# Shaping a nanobody against a clostridial TfoX/Sxy protein

The target is a TfoX/Sxy family protein from Clostridia, or possibly one domain of it.

Target sequence: MGELQRLPNIGKELERQLYEVGITSPEELRRIGSRDAWLRIFAQDPSAGLAKLLALQGAIAGVNRNDLSETTKTNLQTFCSQYKPKRR

The binder is a 121-residue nanobody, numbered sequentially along its chain rather than by an antibody scheme.

Starting sequence: QVQLVESGGGLVQAGGSLRLSCAASGFTSSLASWHWYRQAPGKEREWVAAIIIRNGRTHYADSVKGRFTISRDNAKNTVYLQMNSLKPEDTAVYYCNVLDLGPRYKVDNYWGQGTQVTVSS

Predicted complex (target, then binder):
């Protein structure tokens, strides 16, 4: 189990994707931030969506992604929609 | 630094085909991905297709799967979108987008100005 998997919401596959884009520690993930980390991953895997972005933010905040505030979720959804618009 | 120029748009009858091109002026890396988006009047911009340079994998929105093919010329800095079996619903401005992970993994985000595709019934 790698160092990133000690964070909430980060399993083996998300850890692998973070390594592939140059993020190898919790400290680095916190410095880079969820938005930039997600965009690096999306650039290599366009199936990355809002759920993965929320997982990254929860990992940084030390909480389950489901416990993020509605304001945080809304802000991240707005960011994500620039690249993967949600159908209405 | 990098400029993207789309071409190949136009007016075509339903059932017809068009091939869009996106050419980059400037360097893009093997860590880049190239995307096509489209935006119809009064609608939000829609992601259409992508190609990942390092492994050649392609991805498509469900609405175009089986009809559109994204490809790259290995000898050129150019990506294509072959659009077959066109429908009036495909009418939109089509945009090329490049996400390029630089040497320090900073994502460079480039957009073209778009090319109009109009599909008449």

The site is mostly helical. It includes the target's Leu39, Arg40, Phe42, Ala43 and Gln44, along with Val21, Glu28, Tyr83 and the loop residue Pro46. Every structure and binding change described here is a computed prediction, not an experimental observation.

Each candidate is built on, and compared with, the best design so far, called the current lead. All substitutions are in the binder.

## Leu31Ile/Arg104Leu

In CDR1, the backbone of Leu31 hydrogen-bonds to the target's Gln44, while Arg104 in CDR3 only grazes the target's Arg40. What happens with isoleucine at 31 and leucine at 104?

Result: The candidate ranks lower. Ile31 has no stable contact, Leu104 remains peripheral, and the binder's Leu101 loses its packing against the target's Arg40. Isoleucine branches close to the backbone, which may disturb CDR1.

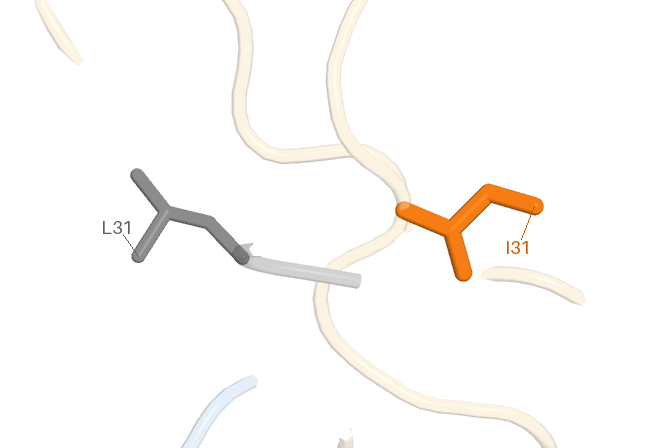
Leu31Ile, with the old side chain gray and the new one orange; target residues, blue in these close-ups, are too distant to appear. Each close-up shows one of several predicted models, with close polar atoms joined by dashes; the description keeps to bonds found in a majority of the models.

## Ala50Ser/Leu99Glu

Ala50 in CDR2 rests against the target's Pro46, and Leu99 in CDR3 against its Phe42 and Ala43. Can these positions take polar side chains?

Result: The pair is computed to be strongly unfavorable, and no reliable binding pose emerges. Burying a glutamate's charge against a nonpolar patch is the likely cost, although the serine may contribute.

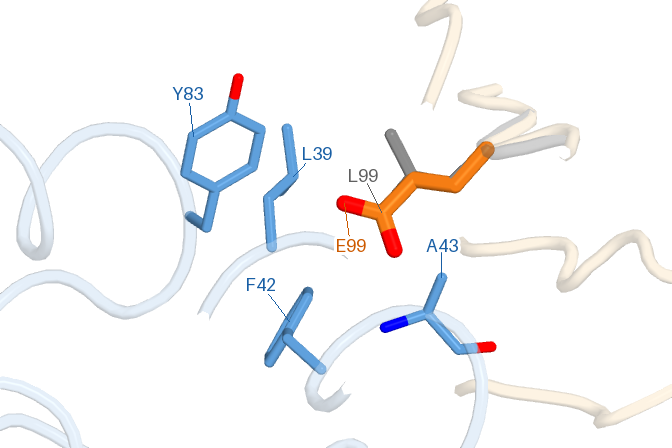
Leu99Glu, overlaid on the earlier pose beside the target's Leu39, Phe42, Ala43 and Tyr83.

## Ile52Ser/Arg54Asn

In CDR2, Ile52 lies against the target's Gln44 and Pro46, and Arg54 hydrogen-bonds to that glutamine. Will smaller, polar residues serve?

Result: This candidate ranks worse. Ser52 bonds to the backbone of the target's Gln44 and Asn54 also bonds to that residue, but the packing at 52 and the binder's Leu31 backbone bond disappear. An added hydrogen bond apparently does not repay these losses.

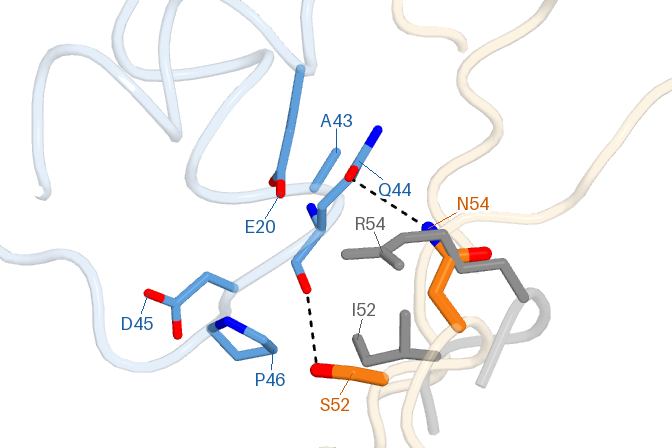
Ile52Ser/Arg54Asn near the target's Glu20, Gln44 and Pro46.

## Val107Arg/Asn109Leu

In CDR3, Val107 nestles against the target's Leu39 and Arg40, and Asn109 hydrogen-bonds to its Tyr83. What if the nonpolar position becomes charged and the polar one nonpolar?

Result: The ranking falls far lower, and the binder cannot be placed with confidence. Arginine would bring bulk and positive charge beside the target's Arg40, while a leucine side chain cannot hydrogen-bond. Either could be responsible.

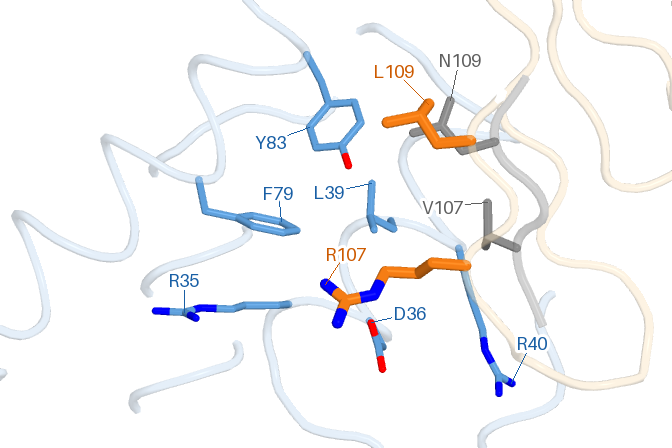
Val107Arg/Asn109Leu with the target's Asp36, Leu39, Arg40 and Tyr83.

## Ser33Gly/Arg54Asn

Ser33 in CDR1 hydrogen-bonds to the backbone of the target's Ala43, and Arg54 to its Gln44. How does glycine fare alongside the shorter asparagine?

Result: The combination is computed to be unfavorable. Both new residues merely brush the target. Glycine has no hydroxyl to offer, and asparagine may be too short to hold its partner reliably.

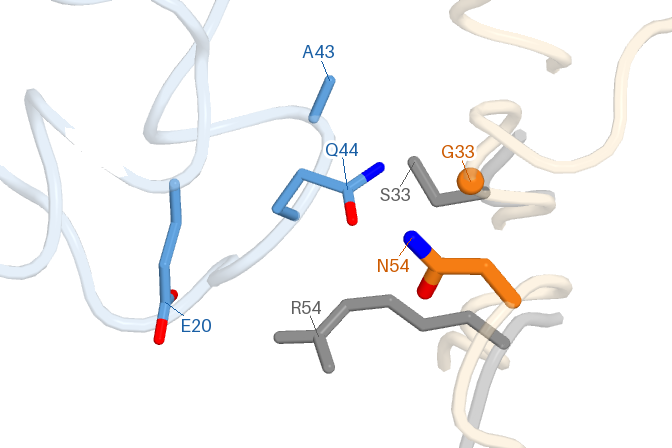
Ser33Gly/Arg54Asn near the target's Glu20, Ala43 and Gln44.

## Pro103Arg

Pro103 in CDR3 makes no lasting contact with the target. Does replacing it matter?

Result: The candidate ranks higher and becomes the current lead. The backbones of the binder's Arg103 and Leu101 now hydrogen-bond to the target's Arg40. Leu101 also packs against the target's Ala43, and the binder's Arg104 forms a salt bridge with its Glu28. Some packing on the target's Pro46 and Val21 is lost.

Because the new residue binds through its backbone, the benefit plausibly comes from reshaping the loop once proline's ring no longer constrains it.

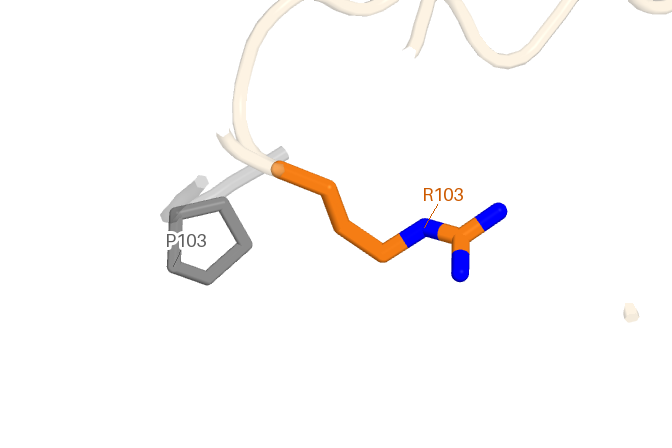
Pro103Arg, with the old binder overlaid on the new pose and no target residue near enough to draw.

## Leu101Pro/Val107Phe

Leu101 now touches the target's Val21, Arg40, Ala43 and Gln44, with a backbone bond to Arg40. Val107 sits against the target's Leu39 and Arg40. Can rings take their places?

Result: The design ranks far worse. Phe107 keeps valine's contacts and reaches the target's Ala43, but Pro101 hardly meets the target, and the binder's Lys106 loses its backbone bond to Arg40. Proline probably both shortens the reach of 101 and distorts the loop.

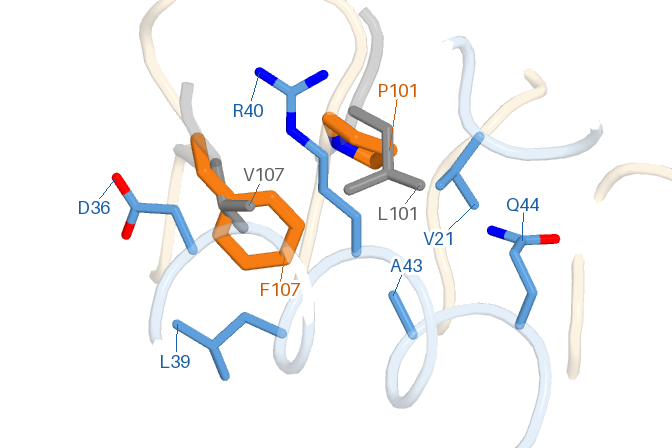
Leu101Pro/Val107Phe among the target's Val21, Leu39, Arg40, Ala43 and Gln44.

## Ile52Ala/Arg104Tyr

In the current lead, Ile52 contacts the target's Gln44, and Arg104 pairs with its Glu28. What follows from shrinking one and making the other aromatic?

Result: These substitutions are computed to be strongly unfavorable. Ala52 still touches the glutamine and Tyr104 hydrogen-bonds to the glutamate, yet the binder's Leu31 and Leu101 lose their backbone bonds to the target. The damage seems to spread to neighboring positions, and neither substitution can be singled out.

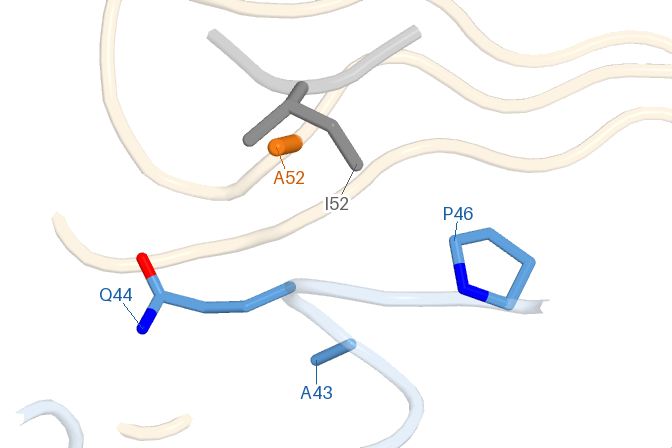
Ile52Ala beside the target's Ala43, Gln44 and Pro46.

## Leu31Val/Ile52Met

Both old residues meet the target's Gln44, Leu31 through its backbone and Ile52 by packing. Is staying hydrophobic enough?

Result: The candidate ranks below the current lead. Met52 extends to the target's Pro46, but Val31 loses steady contact. In CDR3, a backbone bond to the target's Arg40 appears at 104 and vanishes at 106. Valine behaves as isoleucine does at 31, suggesting that branching near the backbone suits this position poorly.

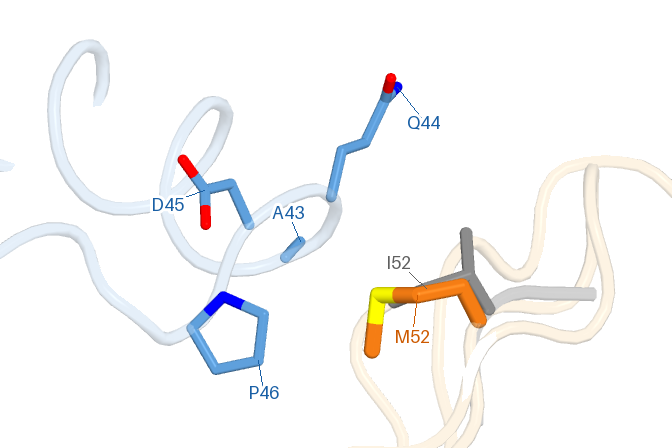
Ile52Met near the target's Gln44, Asp45 and Pro46.

## Ser33Thr

Ser33 both packs against the target's Ala43 and bonds to its backbone. Is there room for an extra methyl group?

Result: This lone substitution ranks far lower. Thr33 keeps the hydrogen bond but loses the packing, and the binder's Leu101 and Arg103 lose their backbone bonds to the target's Arg40. Added contacts from the binder's Ala50 and Tyr105 do not compensate. The likely explanation is a fit so close that the methyl shifts the binder.

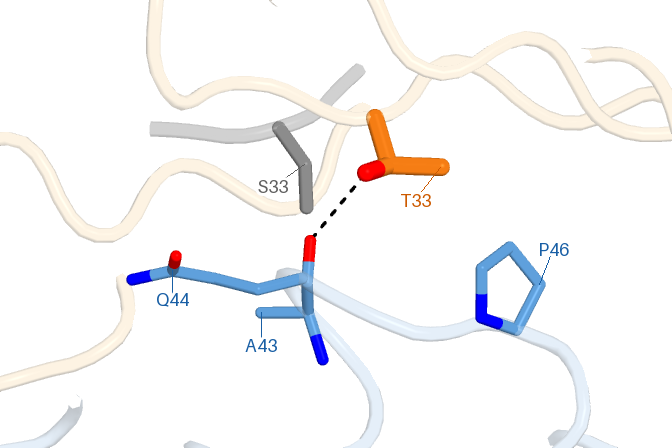
Ser33Thr with the target's Ala43, Gln44 and Pro46.

## Leu99Phe/Arg104Asn

Leu99 covers the target's Leu39, Phe42 and Ala43, while Arg104 holds the salt bridge to its Glu28. How do a larger hydrophobe and a neutral amide compare?

Result: They rank worse. Phe99 trades the target's Leu39 for Tyr83, and Asn104 makes no stable contact. Packing on the target's Pro46 and Val21 returns, but the backbone bonds from the binder's Leu101 and Arg103 go again. The larger ring may push CDR3 out of position.

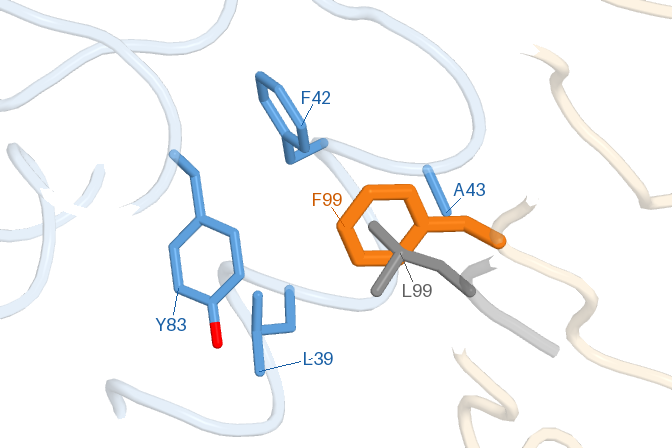
Leu99Phe against the target's Leu39, Phe42, Ala43 and Tyr83.

## Ser33Trp/Leu101Tyr

Ser33 and Leu101 both adjoin the target's Ala43, and Leu101 also spans its Val21, Arg40 and Gln44. Would large aromatics fill this space usefully?

Result: The pair is computed to be highly unfavorable, with no trustworthy pose. Since even threonine fares badly at 33, tryptophan probably cannot fit, and the tyrosine may add to the crowding.

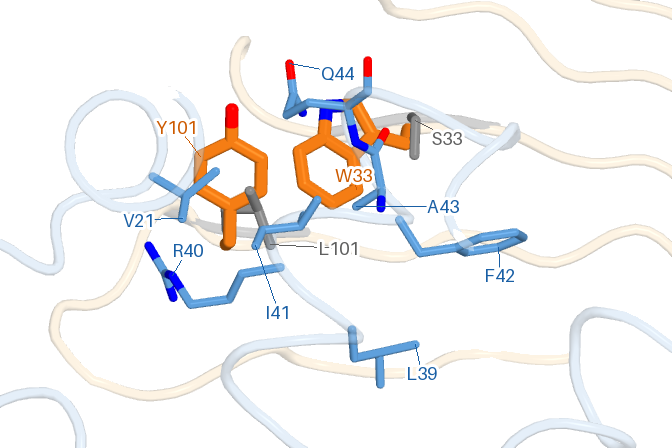
Ser33Trp/Leu101Tyr, overlaid on the earlier pose near the target's Val21, Arg40, Ala43 and Gln44.

## His59Leu/Leu101Tyr

His59 in CDR2 leans on the target's Pro46, and Leu101 bridges its Val21 and the helix around Arg40. How does tyrosine at 101 do when paired with leucine at 59?

Result: Far worse is the ranking here too. Leu59 retains its contact. Tyr101 gains a hydrogen bond to the target's Gln44 but gives up Val21 and the backbone bond to Arg40, and the binder's Leu31 and Lys106 lose their backbone bonds as well. Tyrosine looks the likelier cause, though it is not tested alone.

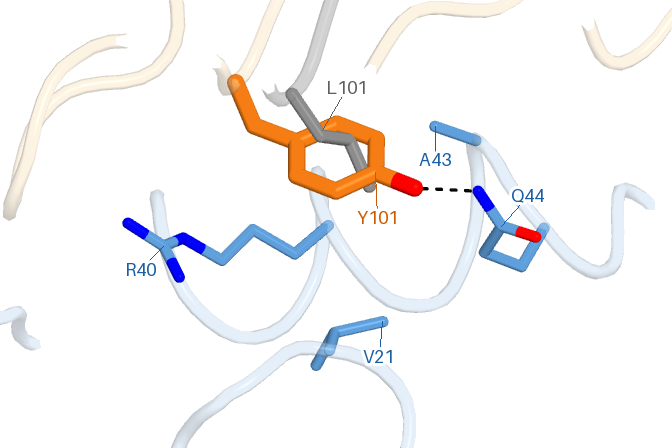
Leu101Tyr among the target's Val21, Arg40, Ala43 and Gln44.

## Lys106Arg/Asn109Asp

In CDR3, the backbone of Lys106 bonds to the target's Arg40, and Asn109 bonds to its Tyr83. What do their close chemical relatives bring?

Result: The pair is computed to be favorable and joins Pro103Arg in the current lead. Both bonds persist, and Asp109 also packs against the tyrosine. A carboxylate is a good acceptor for a tyrosine hydroxyl, which may help, but the credit cannot be divided.

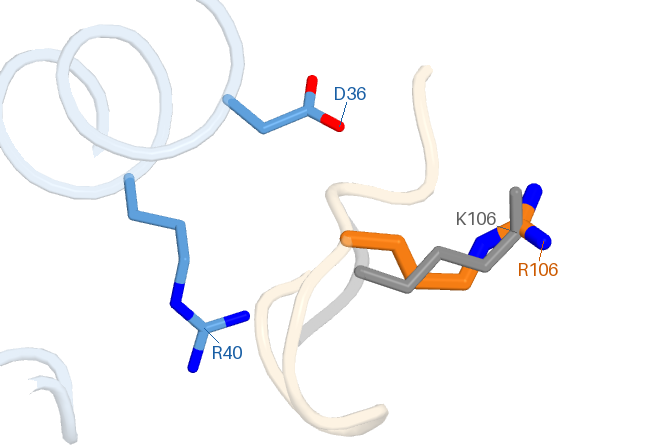
Lys106Arg near the target's Asp36 and Arg40.

## Leu31Phe/Arg104Pro

Leu31 supplies a backbone bond to the target's Gln44, and Arg104 the salt bridge to its Glu28. What happens with an aromatic ring at 31 and proline at 104?

Result: The candidate ranks better, and both substitutions are carried forward. Phe31 packs against the target's Val21 and Gln44 in place of the backbone bond, while Pro104 only skims its Arg40. The salt bridge is evidently dispensable in this combination. The ring may cover more surface, and proline may steady the loop.

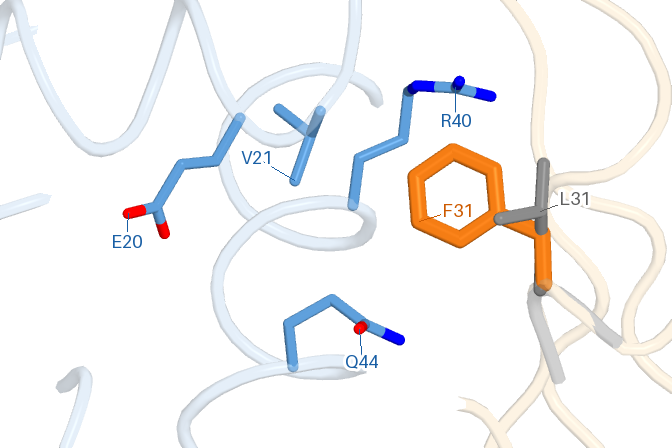
Leu31Phe beside the target's Glu20, Val21, Arg40 and Gln44.

## Arg103Gly/Tyr105Arg

Arg103 bonds through its backbone to the target's Arg40. Tyr105 by now hydrogen-bonds to the target's Glu28 and lies against that residue and the target's Arg31 and Ile32. Can glycine and arginine do these jobs?

Result: The design ranks much lower. Gly103 keeps its bond, but Arg105 makes only glancing contact, and the binder's Leu101 and Arg106 lose their backbone bonds to the target's Arg40. Losing the ring, perhaps together with glycine's flexibility, probably loosens CDR3.

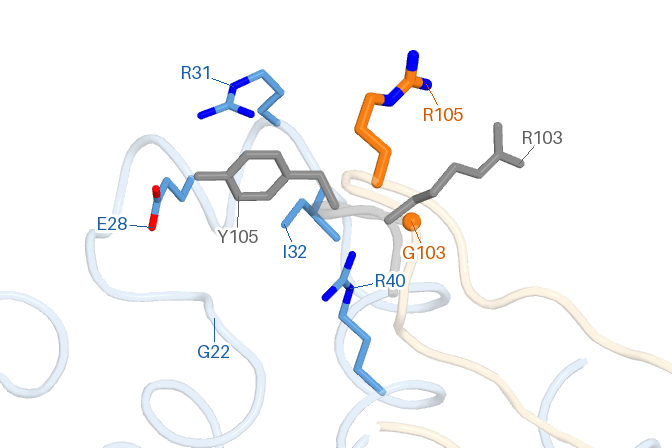
Arg103Gly/Tyr105Arg with the target's Glu28, Arg31, Ile32 and Arg40.

## What this target wants from a binder

The best design carries Leu31Phe/Pro103Arg/Arg104Pro/Lys106Arg/Asn109Asp. It ranks far higher than the start, and its interface is predicted with confidence.

Final sequence: QVQLVESGGGLVQAGGSLRLSCAASGFTSSFASWHWYRQAPGKEREWVAAIIIRNGRTHYADSVKGRFTISRDNAKNTVYLQMNSLKPEDTAVYYCNVLDLGRPYRVDDYWGQGTQVTVSS

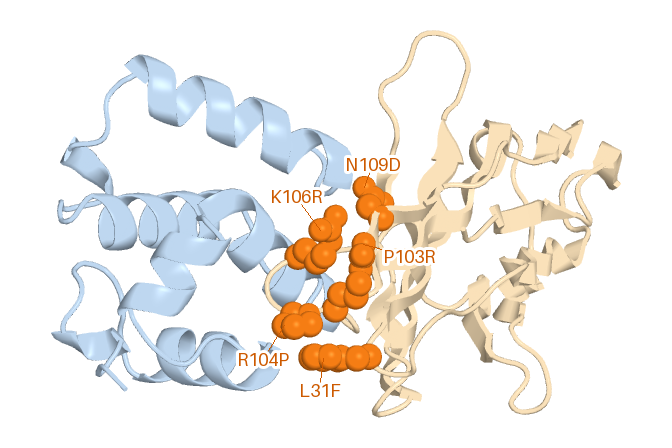
The final complex, with the target pale blue, the binder pale orange and the side chains changed from the start as orange spheres.

The predictions favor a CDR3 whose backbone meets the target's Arg40 at binder positions 101, 103 and 106. Losing some of these bonds repeatedly accompanies a lower rank. Proline's effect depends on its place: removing it from 103 helps, and it belongs to a favorable pair at 104 but an unfavorable one at 101.

They also favor moderately sized aliphatic side chains at Leu99, Leu101 and Val107, covering the target helix from Leu39 to Gln44, with Ile52 against Gln44. Position 33 appears to need serine's small hydroxyl side chain for the target's Ala43. Toward the edges, the binder's Phe31 and Tyr105 provide aromatic packing, while its Asp109 and framework Tyr37 hydrogen-bond to the target's Tyr83.

The predictions argue against extra bulk at 33, 99 or 101, charge at 99 or 107, a smaller residue at 52, and valine or isoleucine at 31. Of these, only the warning about 33 rests on a substitution tested alone; the others are inferred from pairs.